Researcher: The target is the core shell protein Gag P30 domain-containing protein from Chiloscyllium punctatum.

Target sequence: MVILGIKEAAPRSQNFVKSFEVRQEKDETPSAFLKRLKEATRKYSGMDPDNPLAEGLLKVQFVTKSWPDIQKKLQKLDGWSERQMEELLREAQKVYVKRED

Starting nanobody, numbered sequentially: EVQLVESGGGLVRAGGSLRLSCAASLRSPSLRIILMGWFRQDPGKEREFVAAILWSNGSTSYPDSVKGRFTISKDNARNAVYLQMNNLKPEDTAVYYCAVLVLNVRRIEDKLYWGQGTQVTVSS

Co-folded model of the target and the binder:
């Protein structure tokens, strides 16, 4: 049996740059935004989003690509790059739910 | 401002080895390297991911096509990465590009920078 995927070991890697184009939409929840970032990483890089390299990249993108109000909050957290993603998500959600309309 | 300088390409017979080098010059104290890596491109095709290394903890990633044959490593002091390419095959022939993802910690922006590329040719 020929394994048909051998020639396609990295079929999506040429799209890696597209994962850096994902930005939070204004009315998108932080949780939905993070999910889209993970999906883009898997789709465009072929990396497992749970890989330590992917996790580090996702944290940076979550902060840098969030809507401006959320980004401002997250960048003020001391040592945000060393914090767990779950904490960053919680802080982002606090900003999101406090928006009026 | 970021500049990348690549070296190490060339012509090698199948089964041979090459080592690529790339150094990043960061022109501002607000810039931080997030990751560095290598991509390659055949004429008329999109760039293909080859290897990356995360600056903070040294985690690496490779597509299946090069896993076990290529190894990326870094030198923090020189802001440099190296790609050791072993057991090269004709299908590894391509222009290899160094890339660096840089965070500007004052503006909270990330940007991907590319080198000029270096040719790797693997002959039968």
């Amino acid at each position: 049996m020929v394994i048909l995927g051998i020639k396609e070991a990295a079929p999506r890697s040429q799209n890696f740059v597209k994962s850096f184009e994902v930005r939070q939409e204004k009315d998108e929840t932080p949780s939905a935004f993070l999910k889209r970032l993970k999906e883009a990483t898997r789709k465009y890089s072929g990396m497992d989003p749970d890989n330590p390299l992917a996790e580090g990249l996702l944290k940076v993108q979550f902060v840098t690509k969030s809507w401006p109000d959320i980004q401002k909050k997250l960048q003020k957290l001391d040592g945000w790059s060393e914090r767990q993603m779950e904490e960053l998500l919680r802080e982002a959600q606090k900003v999101y739910v406090k928006r009026e309309d | 401002e970021v500049q990348l300088v690549e070296s190490g390409g060339g012509l090698v017979r199948a089964g041979g080895s090459l080592r690529l080098s790339c150094a990043a010059s960061l022109r501002s104290p607000s810039l931080r390297i997030i990751l560095m890596g290598w991509f390659r491109q055949d004429p008329g095709k999109e760039r293909e991911f080859v290897a990356a290394i995360l600056w903070s903890n040294g985690s690496t990633s490779y597509p299946d096509s090069v896993k076990g044959r290529f190894t990326i490593s870094k030198d923090n002091a020189r802001n440099a990465v190296y790609l050791q390419m072993n057991n090269l095959k004709p299908e590894d022939t391509a222009v290899y590009y160094c890339a660096v993802l840089v965070l500007n910690v004052r503006r909270i922006e990330d940007k991907l920078y590319w080198g000029q590329g270096t040719q790797v040719t693997v002959s039968s």

Modeller: All structures and binding effects here are computed rather than measured, and may be mistaken.

Researcher: The first trial makes L54->V in the binder's CDR2 and L103->M in CDR3. These leucines rest on the target's L53 and W80, respectively. True or false: this strengthens binding.

Modeller: False; predicted binding gets far weaker, and no reliable pose emerges. Valine is shorter and methionine more flexible, so either could spoil a hydrophobic fit. The starting design remains the running best.

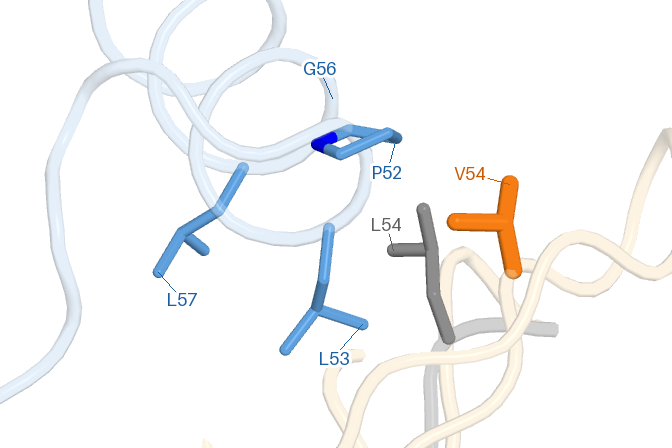
L54->V near target L53, G56 and L57, with the old side chain gray, the new one orange and target residues blue. Dashes in these pictures mark polar contacts in a single prediction; the text follows the consensus of the predictions, so the two can differ.

Researcher: Next come L101->F and R107->S in CDR3. L101 lies against target F20, while R107 only grazes target Q71. Is this an upgrade over the running best?

Modeller: No, it's a predicted sideways move, so neither is kept. F101 reaches target L57 and V60 as well as F20, but S107 makes no lasting contact. Binder I108 loses its backbone hydrogen bond to target Q71, and binder E46 leaves target Q14. Gains and losses may cancel.

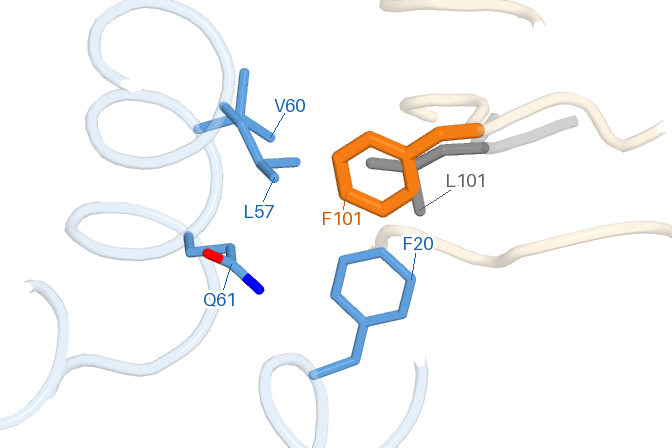
L101->F beside target F20, L57 and V60.

Researcher: Rate I34->L in CDR1 with L101->D as positive, negative or null for affinity. The old residues touch target V60 and F20, respectively.

Modeller: Negative, the predictions say. Both contacts persist, but aspartate puts a charge against an aromatic ring, probably at a cost in shedding water. Binder E46 and D110 also lose some packing.

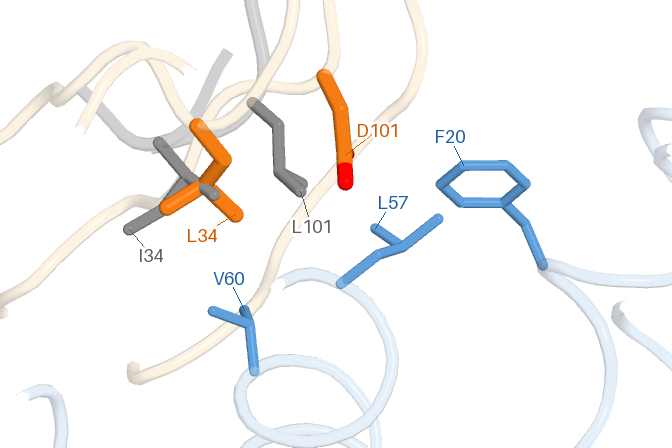
L101->D and I34->L near target F20, L57 and V60.

Researcher: How would L35->E in CDR1, with E109->N and D110->Y in CDR3, change the interaction? L35 meets target L57, and E109 brushes target T64. D110 hydrogen-bonds to T64 and forms a salt bridge with target K65.

Modeller: They are predicted to weaken it greatly, leaving no dependable pose. A charge beside target L57 or a bulky ring replacing the salt bridge could each be responsible.

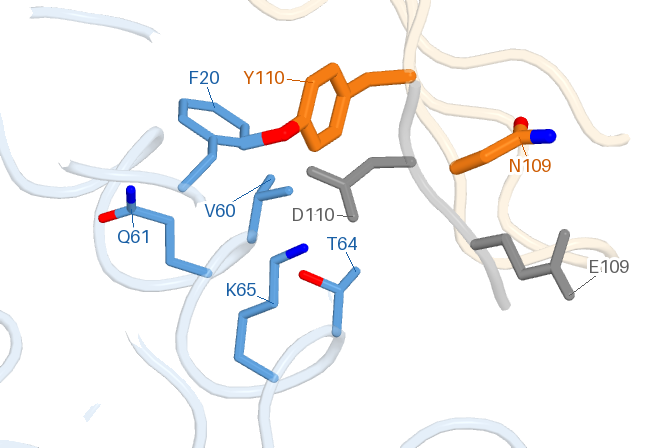
D110->Y and E109->N near target Q61, T64 and K65.

Researcher: Take S59->D in CDR2, with L101->S and D110->S. S59 sits against target P52 and L53, L101 against F20, and D110 against T64 and K65. True or false: binding strengthens.

Modeller: False; modelled binding gets weaker. D59 hardly reaches its partners. S110 hydrogen-bonds to target Q61 and T64, without the salt bridge. S101 still touches target F20 but offers little nonpolar surface, which may matter.

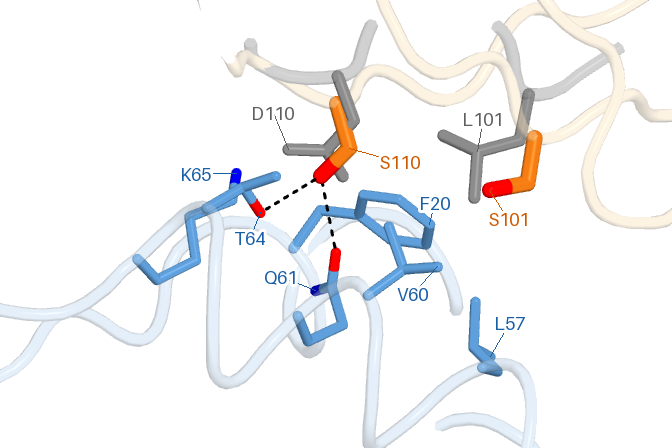
D110->S and L101->S near target F20, Q61, T64 and K65.

Researcher: Is I34->V, with V105->T and E109->T in CDR3, an upgrade? I34 contacts target V60, V105 has no stable partner, and E109 skims target T64.

Modeller: Yes, it's a predicted upgrade, and all three enter the running best. V34 still meets target V60, T105 stays free and T109 remains marginal, so the contacts don't explain the gain.

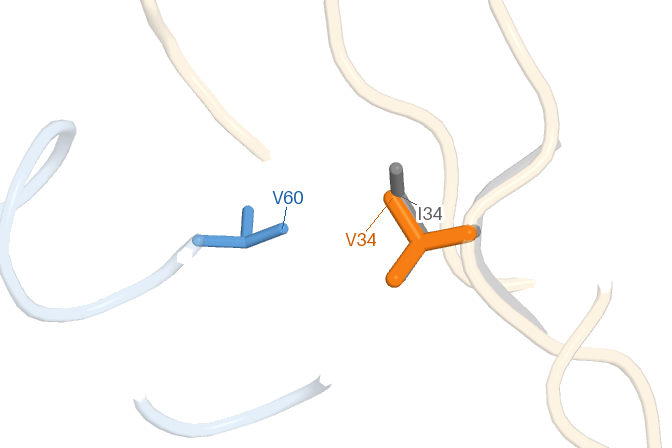
I34->V beside target V60.

Researcher: Rate I53->Q and T60->W in CDR2 for affinity. Both old residues lightly touch target L53, and T60 also grazes target N51.

Modeller: Null, most likely, so the running best stands. The new residues are predicted to make the same faint contacts, suggesting that these positions lie at the interface's edge.

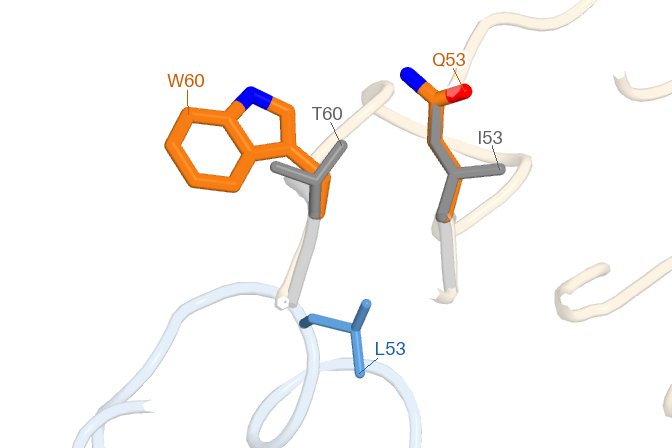
T60->W and I53->Q near target L53.

Researcher: How would S61->W in CDR2 with L101->F change the interaction? S61 now just brushes target M47 and L53, and L101 rests on target F20.

Modeller: They would strengthen it, by prediction, and both are carried forward. W61 lies against target G46 and M47, while F101 spans target F20, L57 and V60. Both rings plausibly bury more surface. F101 earlier came with no net gain, which hints at W61, though its partner change and background differed then.

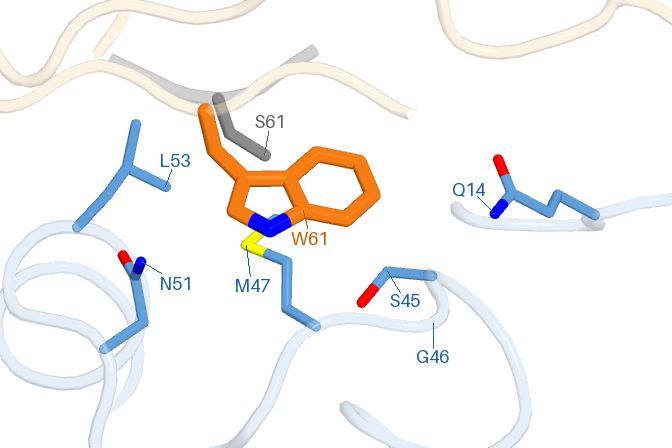
S61->W near target G46, M47 and L53.

Researcher: Now S59->N with I108->L in CDR3. S59 touches target P52 and L53. I108 contacts target T64, Q71 and Q75, with a backbone hydrogen bond to Q71. True or false: binding strengthens.

Modeller: False; computed binding gets much weaker. N59 keeps its neighbours. L108 retains the hydrogen bond but trades target T64 for V63 and W80, and binder W61 loses target G46. Different branching may shift the binder's seating, though N59 could also be the cause.

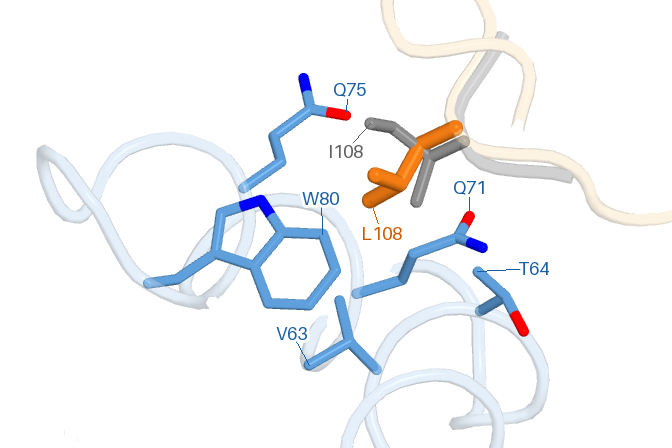
I108->L among target V63, T64, Q71, Q75 and W80.

Researcher: Is A52->S in CDR2 with D110->R an upgrade? A52 is in faint contact with target L53, and D110 pairs with target T64 and K65.

Modeller: No, it's a steep predicted downgrade, with no convincing pose. Arginine would put a long, positive side chain beside target K65, a plausible source of repulsion, although S52 is not cleared.

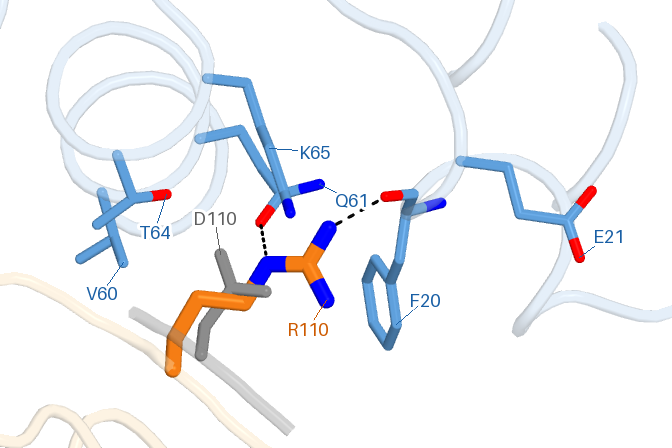
D110->R near target Q61, T64 and K65.

Researcher: Rate A52->P, S59->I and T60->Y for affinity. A52 and T60 skim target L53, while S59 sits on it and on target P52.

Modeller: Negative, most likely. In the model, P52 of the binder presses closer to target L53, while I59 and Y60 keep the old contacts. That doesn't explain the drop, though proline may strain the backbone.

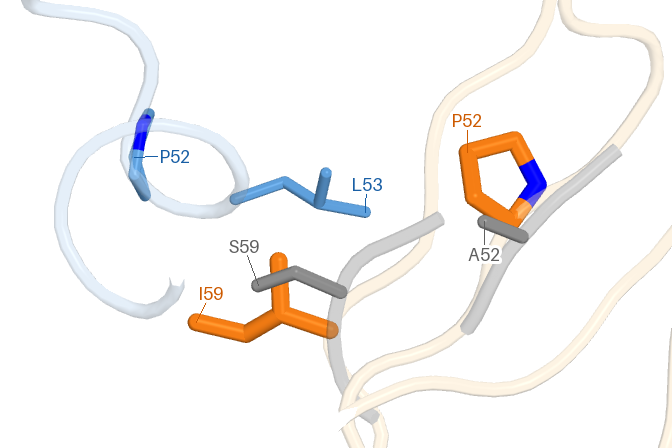
S59->I and A52->P near target P52 and L53.

Researcher: How would L35->A with D110->S change the interaction? L35 leans on target L57, and D110 has its hydrogen bond to target T64 and salt bridge to K65.

Modeller: They are expected to strengthen it, and both join the running best. A35 scarcely reaches target L57. S110 keeps the T64 bond and gains a backbone hydrogen bond with K65. Binder F101 now reaches target Q61, and binder L103 reaches target V60. Smaller side chains may let CDR3 settle closer. The salt bridge appears dispensable, and the earlier loss with S110 may reflect its companion changes.

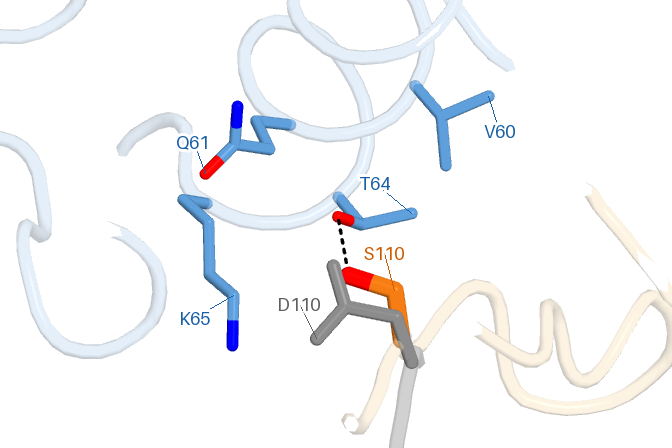
D110->S beside target Q61, T64 and K65.

Researcher: Consider T60->D, W61->M and T109->L. W61 covers target G46 and M47, while T60 and T109 graze target L53 and T64, respectively. True or false: binding strengthens.

Modeller: False; predicted binding gets weaker. D60 and L109 stay peripheral. M61 holds target M47 but loses G46, and binder S110 loses its backbone bond with target K65. Methionine may be too narrow to replace the flat ring.

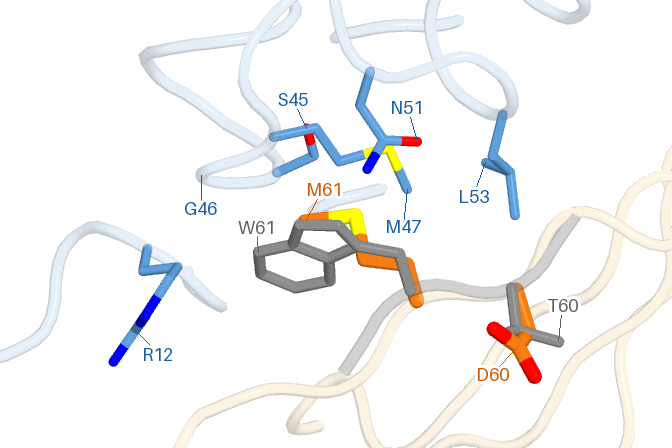
W61->M and T60->D near target G46, M47 and L53.

Researcher: Is V34->I, S59->A and W61->S an upgrade? V34 touches target V60, S59 target P52 and L53, and W61 target G46 and M47.

Modeller: No, it's a predicted downgrade. I34 and A59 keep those partners, but S61 only brushes target M47 and L53. Binder F49 loses target M47, binder L103 loses target V60, and the backbone bond with target K65 goes. This fits a role for tryptophan without isolating it.

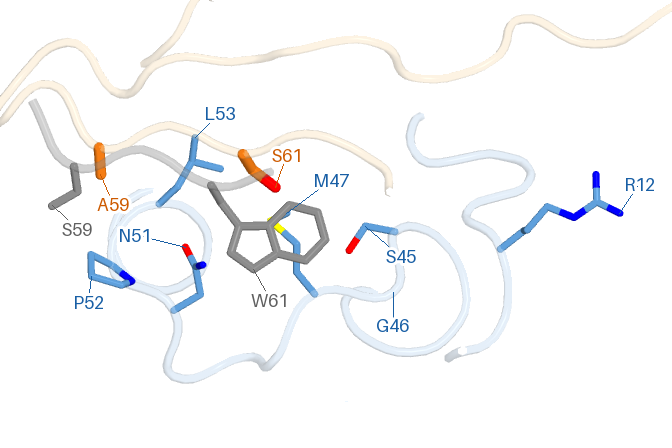
W61->S and S59->A near target G46, M47, P52 and L53.

Researcher: Rate A35->M, S59->M and T109->F for affinity. A35 and T109 lightly touch target L57 and T64, respectively, and S59 meets target P52 and L53.

Modeller: Strongly negative, by prediction. M35 gains contact with target L57, M59 loses target P52, and F109 stays marginal. Binder L112 picks up target V17, but binder F49, A52 and S110 lose their links to target M47, L53 and K65, respectively. The added bulk may push the binder out of position.

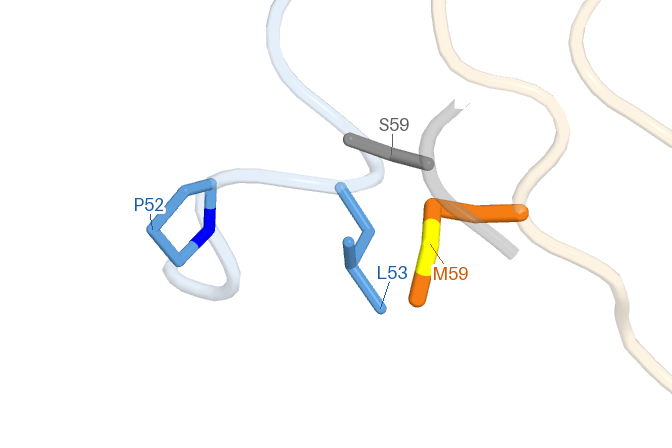
S59->M beside target P52 and L53.

Researcher: How would L54->M with L103->V change the interaction? L54 lies on target L53 and G56, and L103 on target V60 and W80.

Modeller: They would weaken it, according to the model. Both keep their partners, and M54 adds target L57, so lost contacts aren't the explanation. Leucine's shape may suit one or both sites better, as the first trial also suggests.

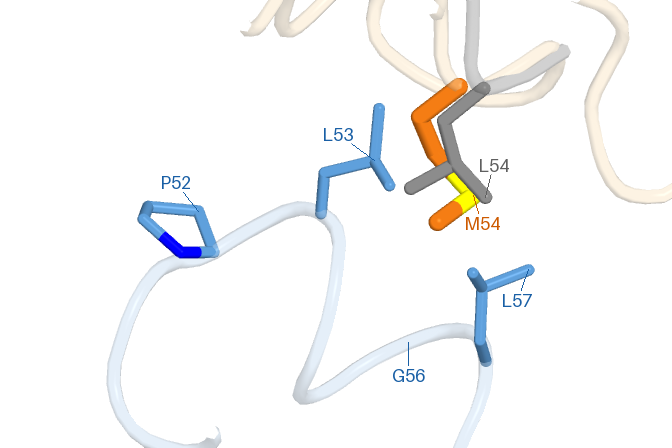
L54->M near target L53, G56 and L57.

Researcher: Which design is best overall?

Modeller: The one carrying I34->V, L35->A, S61->W, L101->F, V105->T, E109->T and D110->S. It is predicted to bind far better than the start, with a confidently modelled interface.

Its sequence: EVQLVESGGGLVRAGGSLRLSCAASLRSPSLRIVAMGWFRQDPGKEREFVAAILWSNGSTWYPDSVKGRFTISKDNARNAVYLQMNNLKPEDTAVYYCAVFVLNTRRITSKLYWGQGTQVTVSS

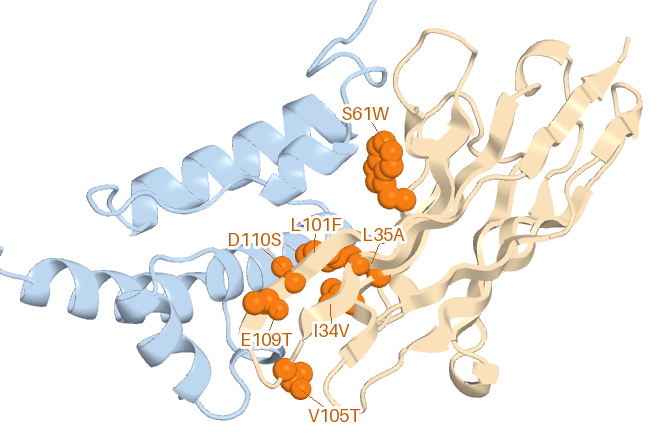
The final complex, with the target pale blue, the binder pale orange and side chains that differ from the start as orange spheres.

Researcher: What does this target want from a binder?

Modeller: The predictions favor hydrophobic cover for its helices, with the caveat that every change came with others. On the binder, that means aromatic F101 over target F20, L57 and V60, and broad W61 over target G46 and M47. Binder V34 meets target V60, L54 meets target L53 and G56, L103 meets target V60 and W80, and I108 meets target Q71 and Q75. Binder F39, F49, L112 and W114 add cover at target F16, M47, F20 and V17, respectively.

Small residues are favored elsewhere on the binder: alanine at 35 and 52, serine at 59, and serine at 110 to hydrogen-bond with target T64 and K65. The predictions argue against charge or bulk at 35, small polar or charged residues at 101, and large residues at 110, especially positive ones. They also discourage replacing S59 or reshaping L54, L103 and I108, even when a replacement reaches more of the target.